# Mutating a minibinder against polyketide synthesis cyclase

Target, polyketide synthesis cyclase: MNPADADAVAETFAESDAGELPGIVGVTRRELFEFHGLYFHLIDAPADIAPTVSDVRGHPLFVDVNTKLEKFITAYEPATWRGPRDAMARSFYHWSAG

Starting minibinder: HITNKSLKKFLKKVKKKIKITVDKFQNGEISDEQLNQRIIYLMYLAYREHYLYYLQNGKPIDDPAEFEPFLSLKIKKRDGSFRVYIMNPFKNQ

Here is the predicted structure of the unmutated complex.
Amino acid sequence: MNPADADAVAETFAESDAGELPGIVGVTRRELFEFHGLYFHLIDAPADIAPTVSDVRGHPLFVDVNTKLEKFITAYEPATWRGPRDAMARSFYHWSAG
Amino acid sequence: HITNKSLKKFLKKVKKKIKITVDKFQNGEISDEQLNQRIIYLMYLAYREHYLYYLQNGKPIDDPAEFEPFLSLKIKKRDGSFRVYIMNPFKNQ
Repeated sequence: MNPADADAVAETFAESDAGELPGIVGVTRRELFEFHGLYFHLIDAPADIAPTVSDVRGHPLFVDVNTKLEKFITAYEPATWRGPRDAMARSFYHWSAG
Repeated sequence: HITNKSLKKFLKKVKKKIKITVDKFQNGEISDEQLNQRIIYLMYLAYREHYLYYLQNGKPIDDPAEFEPFLSLKIKKRDGSFRVYIMNPFKNQ
């Protein structure tokens, strides 16, 4: 994983999390990890956010953050892994409501 | 040599280890940080085994539903709140 890509993803979420979107979706904590070229996204919420995410899929703030992430994150593809590198996941972003 | 059957068996074992890990967290036996590291490692193992199967056989697992739970994992906590772990590759890897 390119460190500049991790920084760019963190900056994208920092901008989004400073706005209204976490409250709209109901997210209370976000943390991002990198492990062996994989991106892991931790979300805490007081309720199951799946119905809310479906409802907000077209919301401008939701579309904006996901559009910005498309350059760095891809859907699952078996060919993207290149072998083991680290024993522990690296936390590179955290945010909490209040 | 990874067959479709052995991959399914491996993924079931990983799912069981995830359940045990979550139960330990909910019982206070491991910390939040320990939960995160263990879940990420287990999701990675599922990904790695499926990826190795793909390289060997030129195709993914026969039934995608056997792997899809490892791309997005939802945990219901004792207090009724939720944690979700979502896994994706970085494009430049």

All structures and binding changes here were predicted by a computational model, not measured.

## 1. Positions 74 and 89

The first candidate put leucine in place of the binder's Lys74 and isoleucine in place of Pro89, and it ranked level with the starting design, which remained the running best. Leu74 gave up a salt bridge to target Asp48. Ile89 kept the backbone hydrogen bond to target Thr74, while its packing moved from target Leu38 toward Thr80.

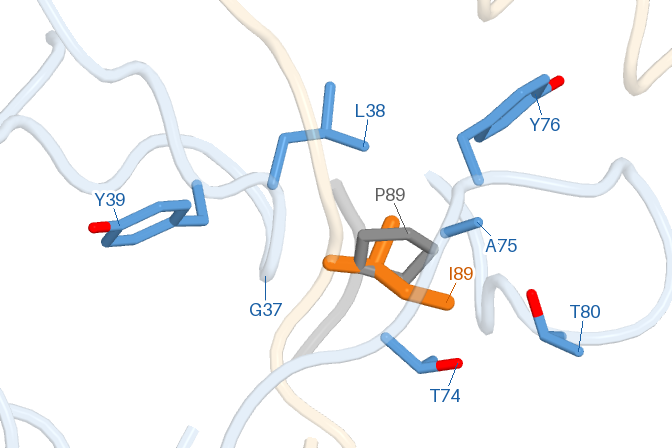
Isoleucine in place of Pro89 near target Thr74, Tyr76 and Thr80, with the old side chain gray, the new orange and the target blue. Here and below, any dashes link polar atoms that lie close in one sampled model; the description keeps to bonds found in a majority of the models.

## 2. Positions 81, 82 and 84

With glutamate in place of Ser81, arginine in place of Phe82 and methionine in place of Val84, predicted binding was essentially unchanged. The pose shifted: Glu81 took over the backbone bond to target Ala45, and Arg82 formed a salt bridge with target Asp44. Both also sat near like charges, possibly offsetting any gain.

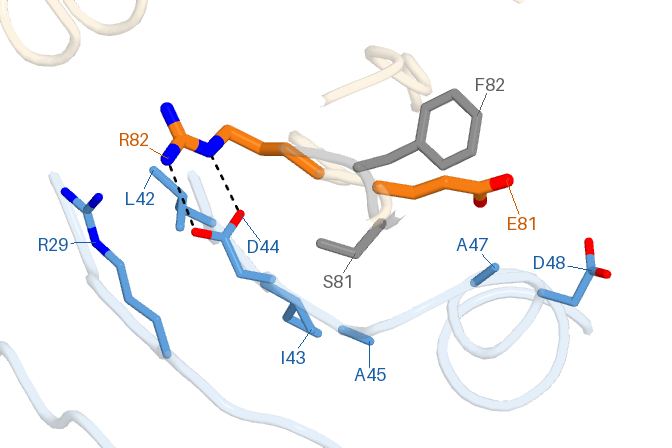
Arginine in place of Phe82 and glutamate in place of Ser81, near target Arg29, Asp44 and Asp48.

## 3. Positions 44, 48 and 77

Proline in place of Tyr44, lysine in place of Arg48 and glutamine in place of Lys77 were computed to be neutral together. Pro44 reached target Leu38 and Phe40, but Lys48 only grazed target Trp81, and Gln77 reduced a salt bridge with target Asp44 to a hydrogen bond. Gains and losses may have cancelled.

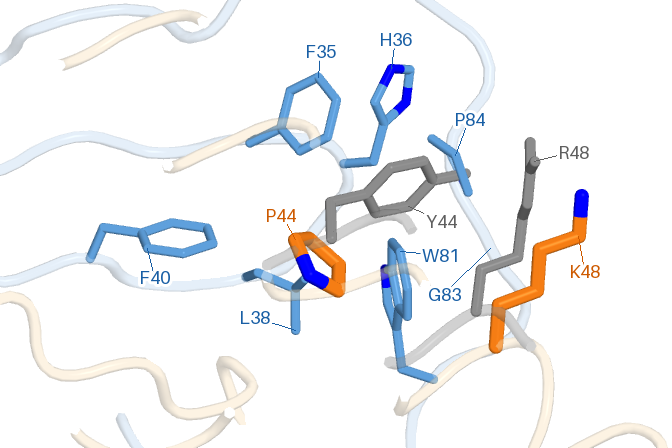
Proline in place of Tyr44 and lysine in place of Arg48, near target Phe35 and Trp81.

## 4. Positions 41, 83 and 88

This candidate carried tryptophan in place of Tyr41, leucine in place of Arg83 and tyrosine in place of Asn88, and it ranked lower. Trp41 still lay against target Phe35, but two polar links in the binder's second strand disappeared: Arg83's salt bridge to target Asp44 and Asn88's hydrogen bond to the target Thr74 backbone.

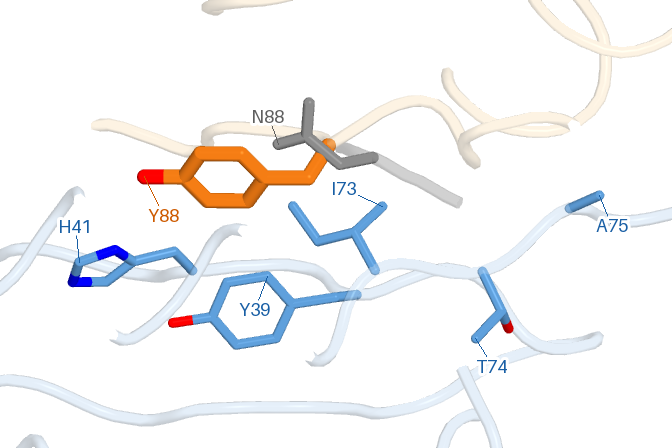
Tyrosine in place of Asn88, near target Tyr39, Ile73 and Thr74.

## 5. Positions 26, 88 and 90

Asparagine in place of Gln26, phenylalanine in place of Asn88 and leucine in place of Phe90 were predicted to bind worse. Position 26 lay outside the interface. Phe88 could not hydrogen-bond through its side chain to target Thr74, and Leu90 lost the backbone bond to target Gly37, suggesting that this end of the binder had loosened.

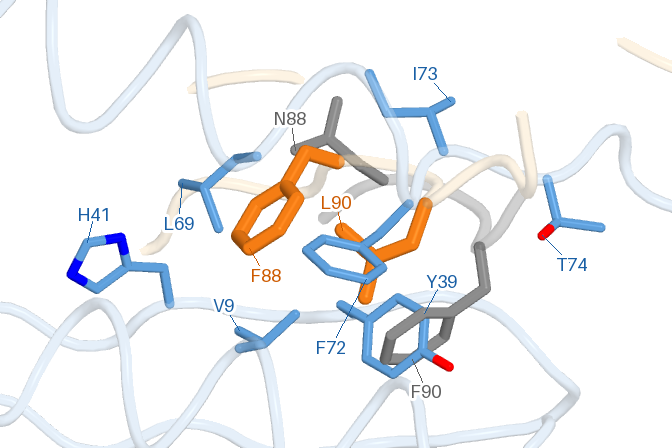
Leucine in place of Phe90 and phenylalanine in place of Asn88, near target Tyr39, His41 and Ile73.

## 6. Positions 43, 51 and 90

Isoleucine in place of Met43, glutamate in place of Tyr51 and leucine in place of Phe90 ranked higher, becoming the running best. On the binder's second helix, Ile43 packed against target Phe40, which methionine had only brushed. Glu51 hydrogen-bonded to target Tyr76 and the Ala79 backbone, plausibly because a carboxylate suits the donors in that loop. With Asn88 present, Leu90 retained the bond to target Gly37. No mutation could be credited alone.

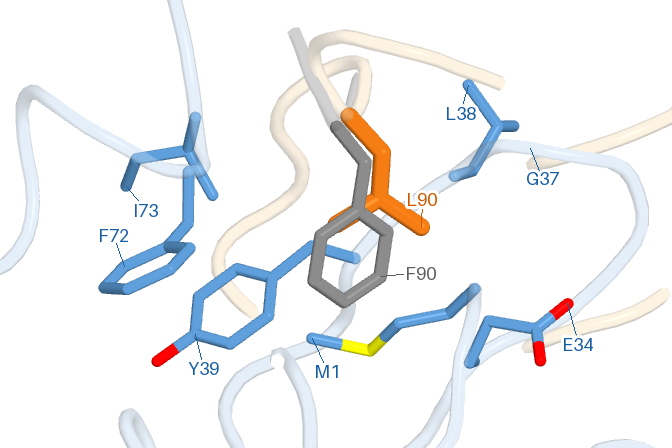
Leucine in place of Phe90, near target Met1, Gly37, Leu38 and Tyr39.

## 7. Positions 37 and 84

Leucine in place of Gln37 and threonine in place of Val84 were computed to be favorable, and both were carried forward in the running best. Their own contacts did not explain this: Leu37 lost a hydrogen bond to target Ala89, and Thr84 simply kept the backbone pairing with target Ile43. The benefit may have been indirect, since binder Tyr47 gained packing and a hydrogen bond with target Trp81.

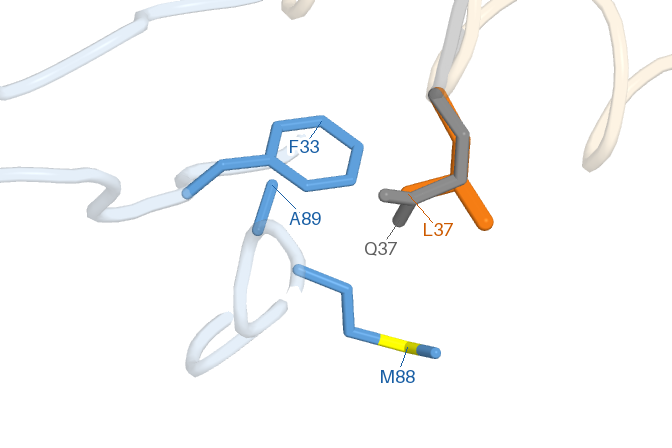
Leucine in place of Gln37, near target Phe33, Met88 and Ala89.

## 8. Positions 77, 85 and 86

A candidate with asparagine in place of Lys77, arginine in place of Tyr85 and glutamine in place of Ile86 ranked far lower. Asn77 traded the salt bridge with target Asp44 for a hydrogen bond. Arg85 still touched target Leu42, and Gln86 still paired with target His41. These modest changes left the large drop unexplained, though polar side chains may suit this partly hydrophobic strand poorly.

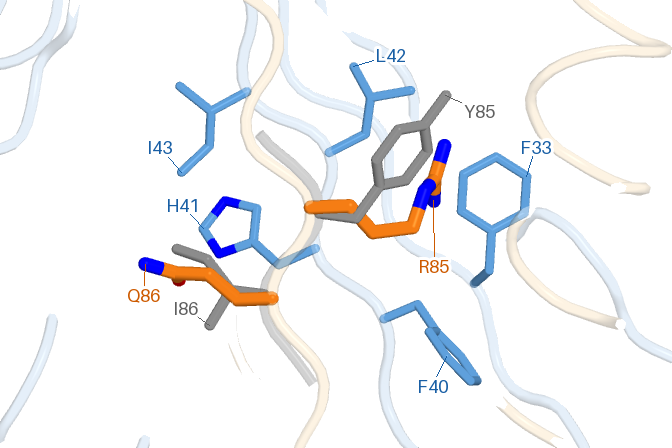
Glutamine in place of Ile86 and arginine in place of Tyr85, near target His41 and Leu42.

## 9. Positions 40, 82 and 90

Tryptophan in place of Ile40, valine in place of Phe82 and glutamine in place of Leu90 were predicted to bind much worse. Ile40 had nestled among target Phe33, Phe35, Phe40 and Ala89. The bulkier Trp40 lost Phe35 and Ala89, and binder Tyr41 and Ile43 lost their packing too, suggesting crowding. Val82 preserved its contacts, whereas Gln90 had no lasting ones.

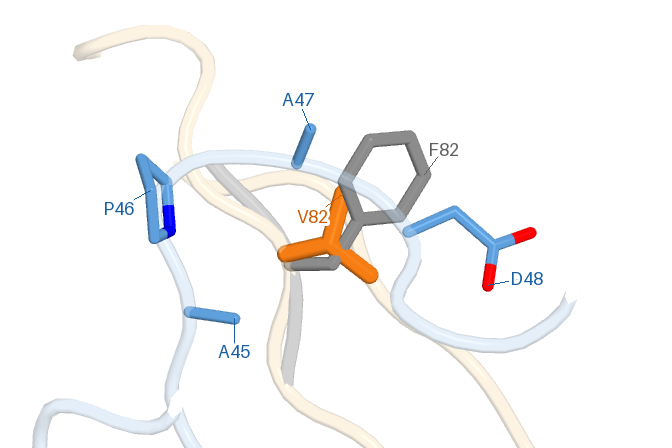
Valine in place of Phe82, near target Ala45, Ala47 and Asp48.

## 10. Positions 36 and 89

The pairing of tyrosine in place of Asn36 with arginine in place of Pro89 was computed to be unfavorable. Tyr36 added packing with target Phe33, but Arg89 lost packing with target Thr74 and Thr80. Binder Tyr47 and Glu51 also lost hydrogen bonds to target Thr80 or Trp81, so the long arginine may have disturbed that loop.

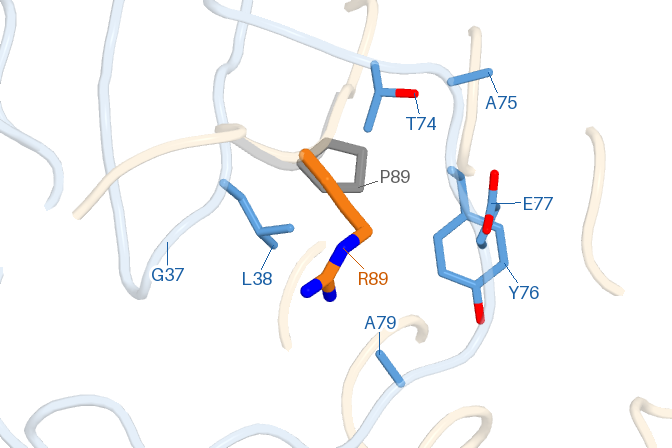
Arginine in place of Pro89, near target Thr74, Tyr76 and Glu77.

## 11. Positions 81, 89 and 90

With alanine in place of Ser81, phenylalanine in place of Pro89 and lysine in place of Leu90, the design ranked much lower. Ala81 scarcely reached target Pro46, while Phe89 remained well packed. Lys90 kept only target Tyr39, losing Met1, Leu38 and the Gly37 backbone bond. Like glutamine, it seemed a poor match for a largely nonpolar patch.

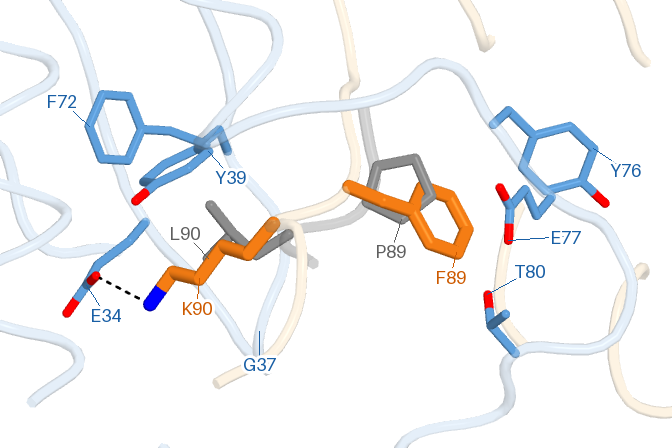
Phenylalanine in place of Pro89 and lysine in place of Leu90, near target Gly37, Tyr39 and Tyr76.

## 12. Positions 37 and 48

Glutamate in place of Leu37 and lysine in place of Arg48 gave a candidate predicted to bind worse. Neither new residue held a contact, so Arg48's packing against target Trp81 was gone, and binder Tyr47 lost its bonds to target Thr80 and Trp81. Lys48 had been tolerated in the third candidate, pointing tentatively to Glu37 or the changed background.

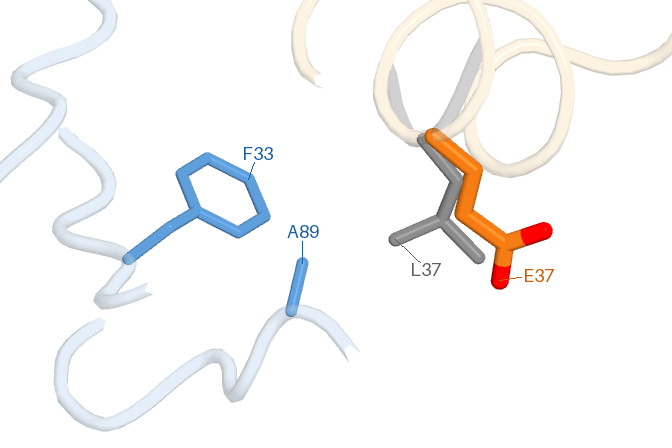
Glutamate in place of Leu37, near target Phe33 and Ala89.

## 13. Positions 71 and 88

Tryptophan in place of Leu71 and valine in place of Asn88 were computed to be strongly unfavorable. Trp71 rested on target Tyr76 as leucine had. Val88 maintained backbone pairing with target Tyr39 but had no polar side chain to bond with target Thr74, a likely contributor.

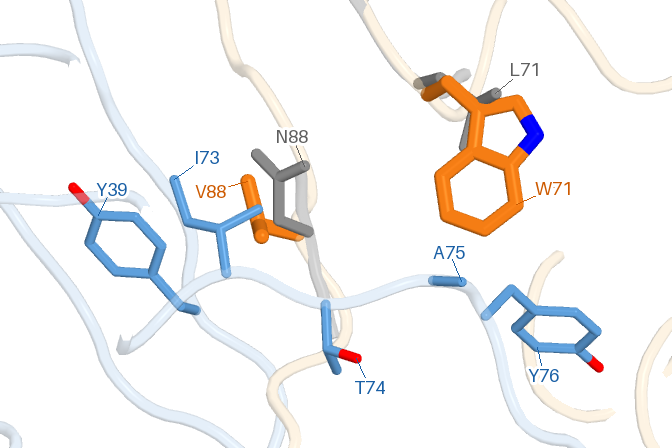
Valine in place of Asn88 and tryptophan in place of Leu71, near target Tyr39, Thr74 and Tyr76.

## 14. Positions 44 and 86

Arginine in place of Tyr44, together with valine in place of Ile86, ranked lower. Arg44 added target Leu38 and Trp81 to its neighbors, and Val86 stayed paired with target His41. However, binder Tyr47 lost its bond to the target Trp81 backbone. A charge among these nonpolar residues may have cost more than the extra packing returned.

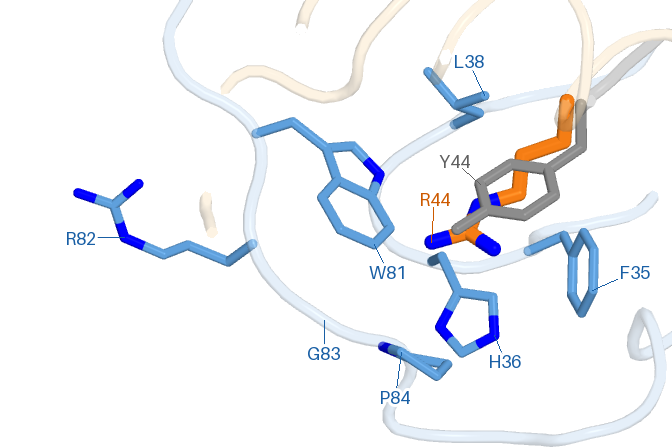
Arginine in place of Tyr44, near target Phe35, His36, Leu38 and Trp81.

## 15. Positions 48, 54 and 88

Leucine in place of Arg48, lysine in place of Tyr54 and aspartate in place of Asn88 were predicted to bind far worse. Leu48 left target Trp81, and Lys54 let go of target Pro78 and Ala79. Asp88 lost target Ile73 and the Thr74 bond. Aspartate has asparagine's shape but lacks its hydrogen-bond donor, which may have mattered here.

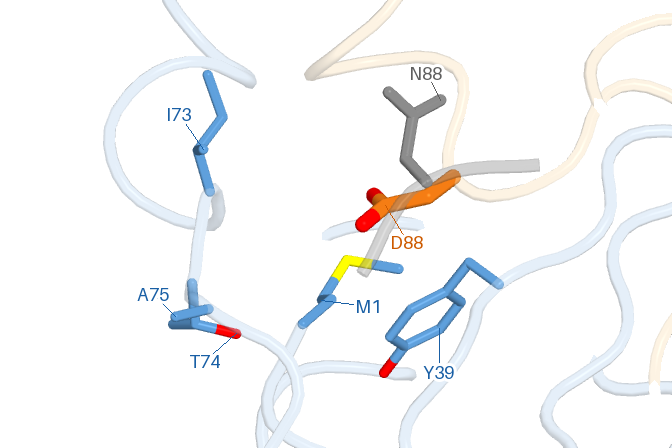
Aspartate in place of Asn88, near target Tyr39, Ile73 and Thr74.

## 16. Positions 41, 51 and 83

Histidine in place of Tyr41, arginine in place of Glu51 and histidine in place of Arg83 were computed to be highly unfavorable. His41 nearly lost target Phe35, and His83 offered target Asp44 only a hydrogen bond. Arg51 dropped glutamate's bonds to target Tyr76 and the Thr80 and Trp81 backbone, consistent with that loop preferring an acceptor.

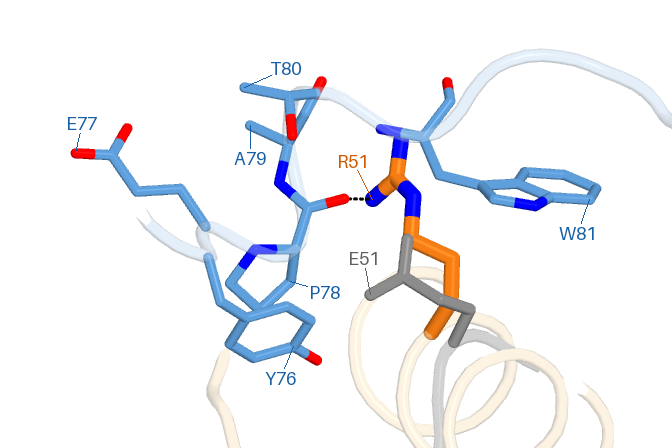
Arginine in place of Glu51, near target Tyr76, Pro78, Ala79 and Trp81.

## 17. Positions 52, 86 and 91

Isoleucine in place of Leu52, glutamate in place of Ile86 and tyrosine in place of Lys91 ranked far lower. Ile52 lost target Trp81, while Glu86 stayed paired with target His41. Tyr91 moved to target Phe62, abandoning lysine's bonds to the target Glu70 and Phe72 backbone and apparently unfastening the binder's tail.

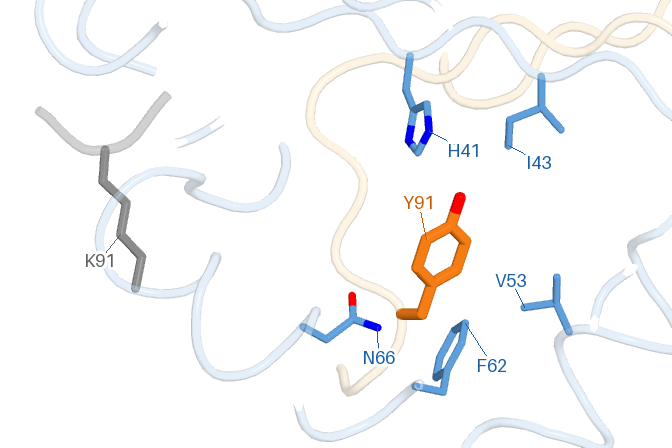
Tyrosine in place of Lys91, with the old binder overlaid on the new pose, near target Phe62 and Asn66.

## What the predictions favor

The best design was the seventh candidate, carrying Leu37, Ile43, Glu51, Thr84 and Leu90, and it was predicted to bind far better than the start.

Final sequence: HITNKSLKKFLKKVKKKIKITVDKFQNGEISDEQLNLRIIYLIYLAYREHELYYLQNGKPIDDPAEFEPFLSLKIKKRDGSFRTYIMNPLKNQ

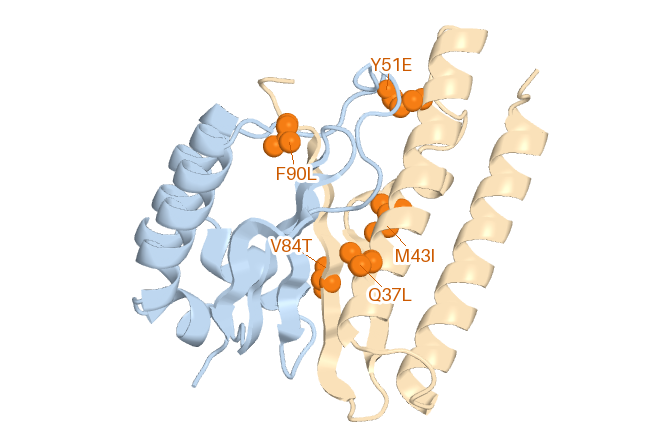
The final complex, with the target pale blue, the binder pale orange and the mutated side chains as orange spheres.

Because mutations always came in groups, preferences at single positions remain inferences. The predictions favored a binder strand paired along target Tyr39 to Ala45, with hydrophobic Ile86, Arg83 facing target Asp44, and Asn88 bonding to target Thr74. Every candidate that replaced one of those three ranked lower. Beyond the strand, they favored compact Pro89, nonpolar Leu90 beside target Leu38 and Tyr39, and Lys91 holding the target backbone near Phe72.

On the helix, they favored medium-sized hydrophobic residues at binder positions 40 and 43 against the target's phenylalanines, with Tyr47 and Glu51 hydrogen-bonding to the target loop from Tyr76 to Trp81. Changes to avoid, by these predictions, included extra bulk at binder position 40, positive charge at 44, 51 or 89, polar residues at 86 or 90, and loss of the amide at 88.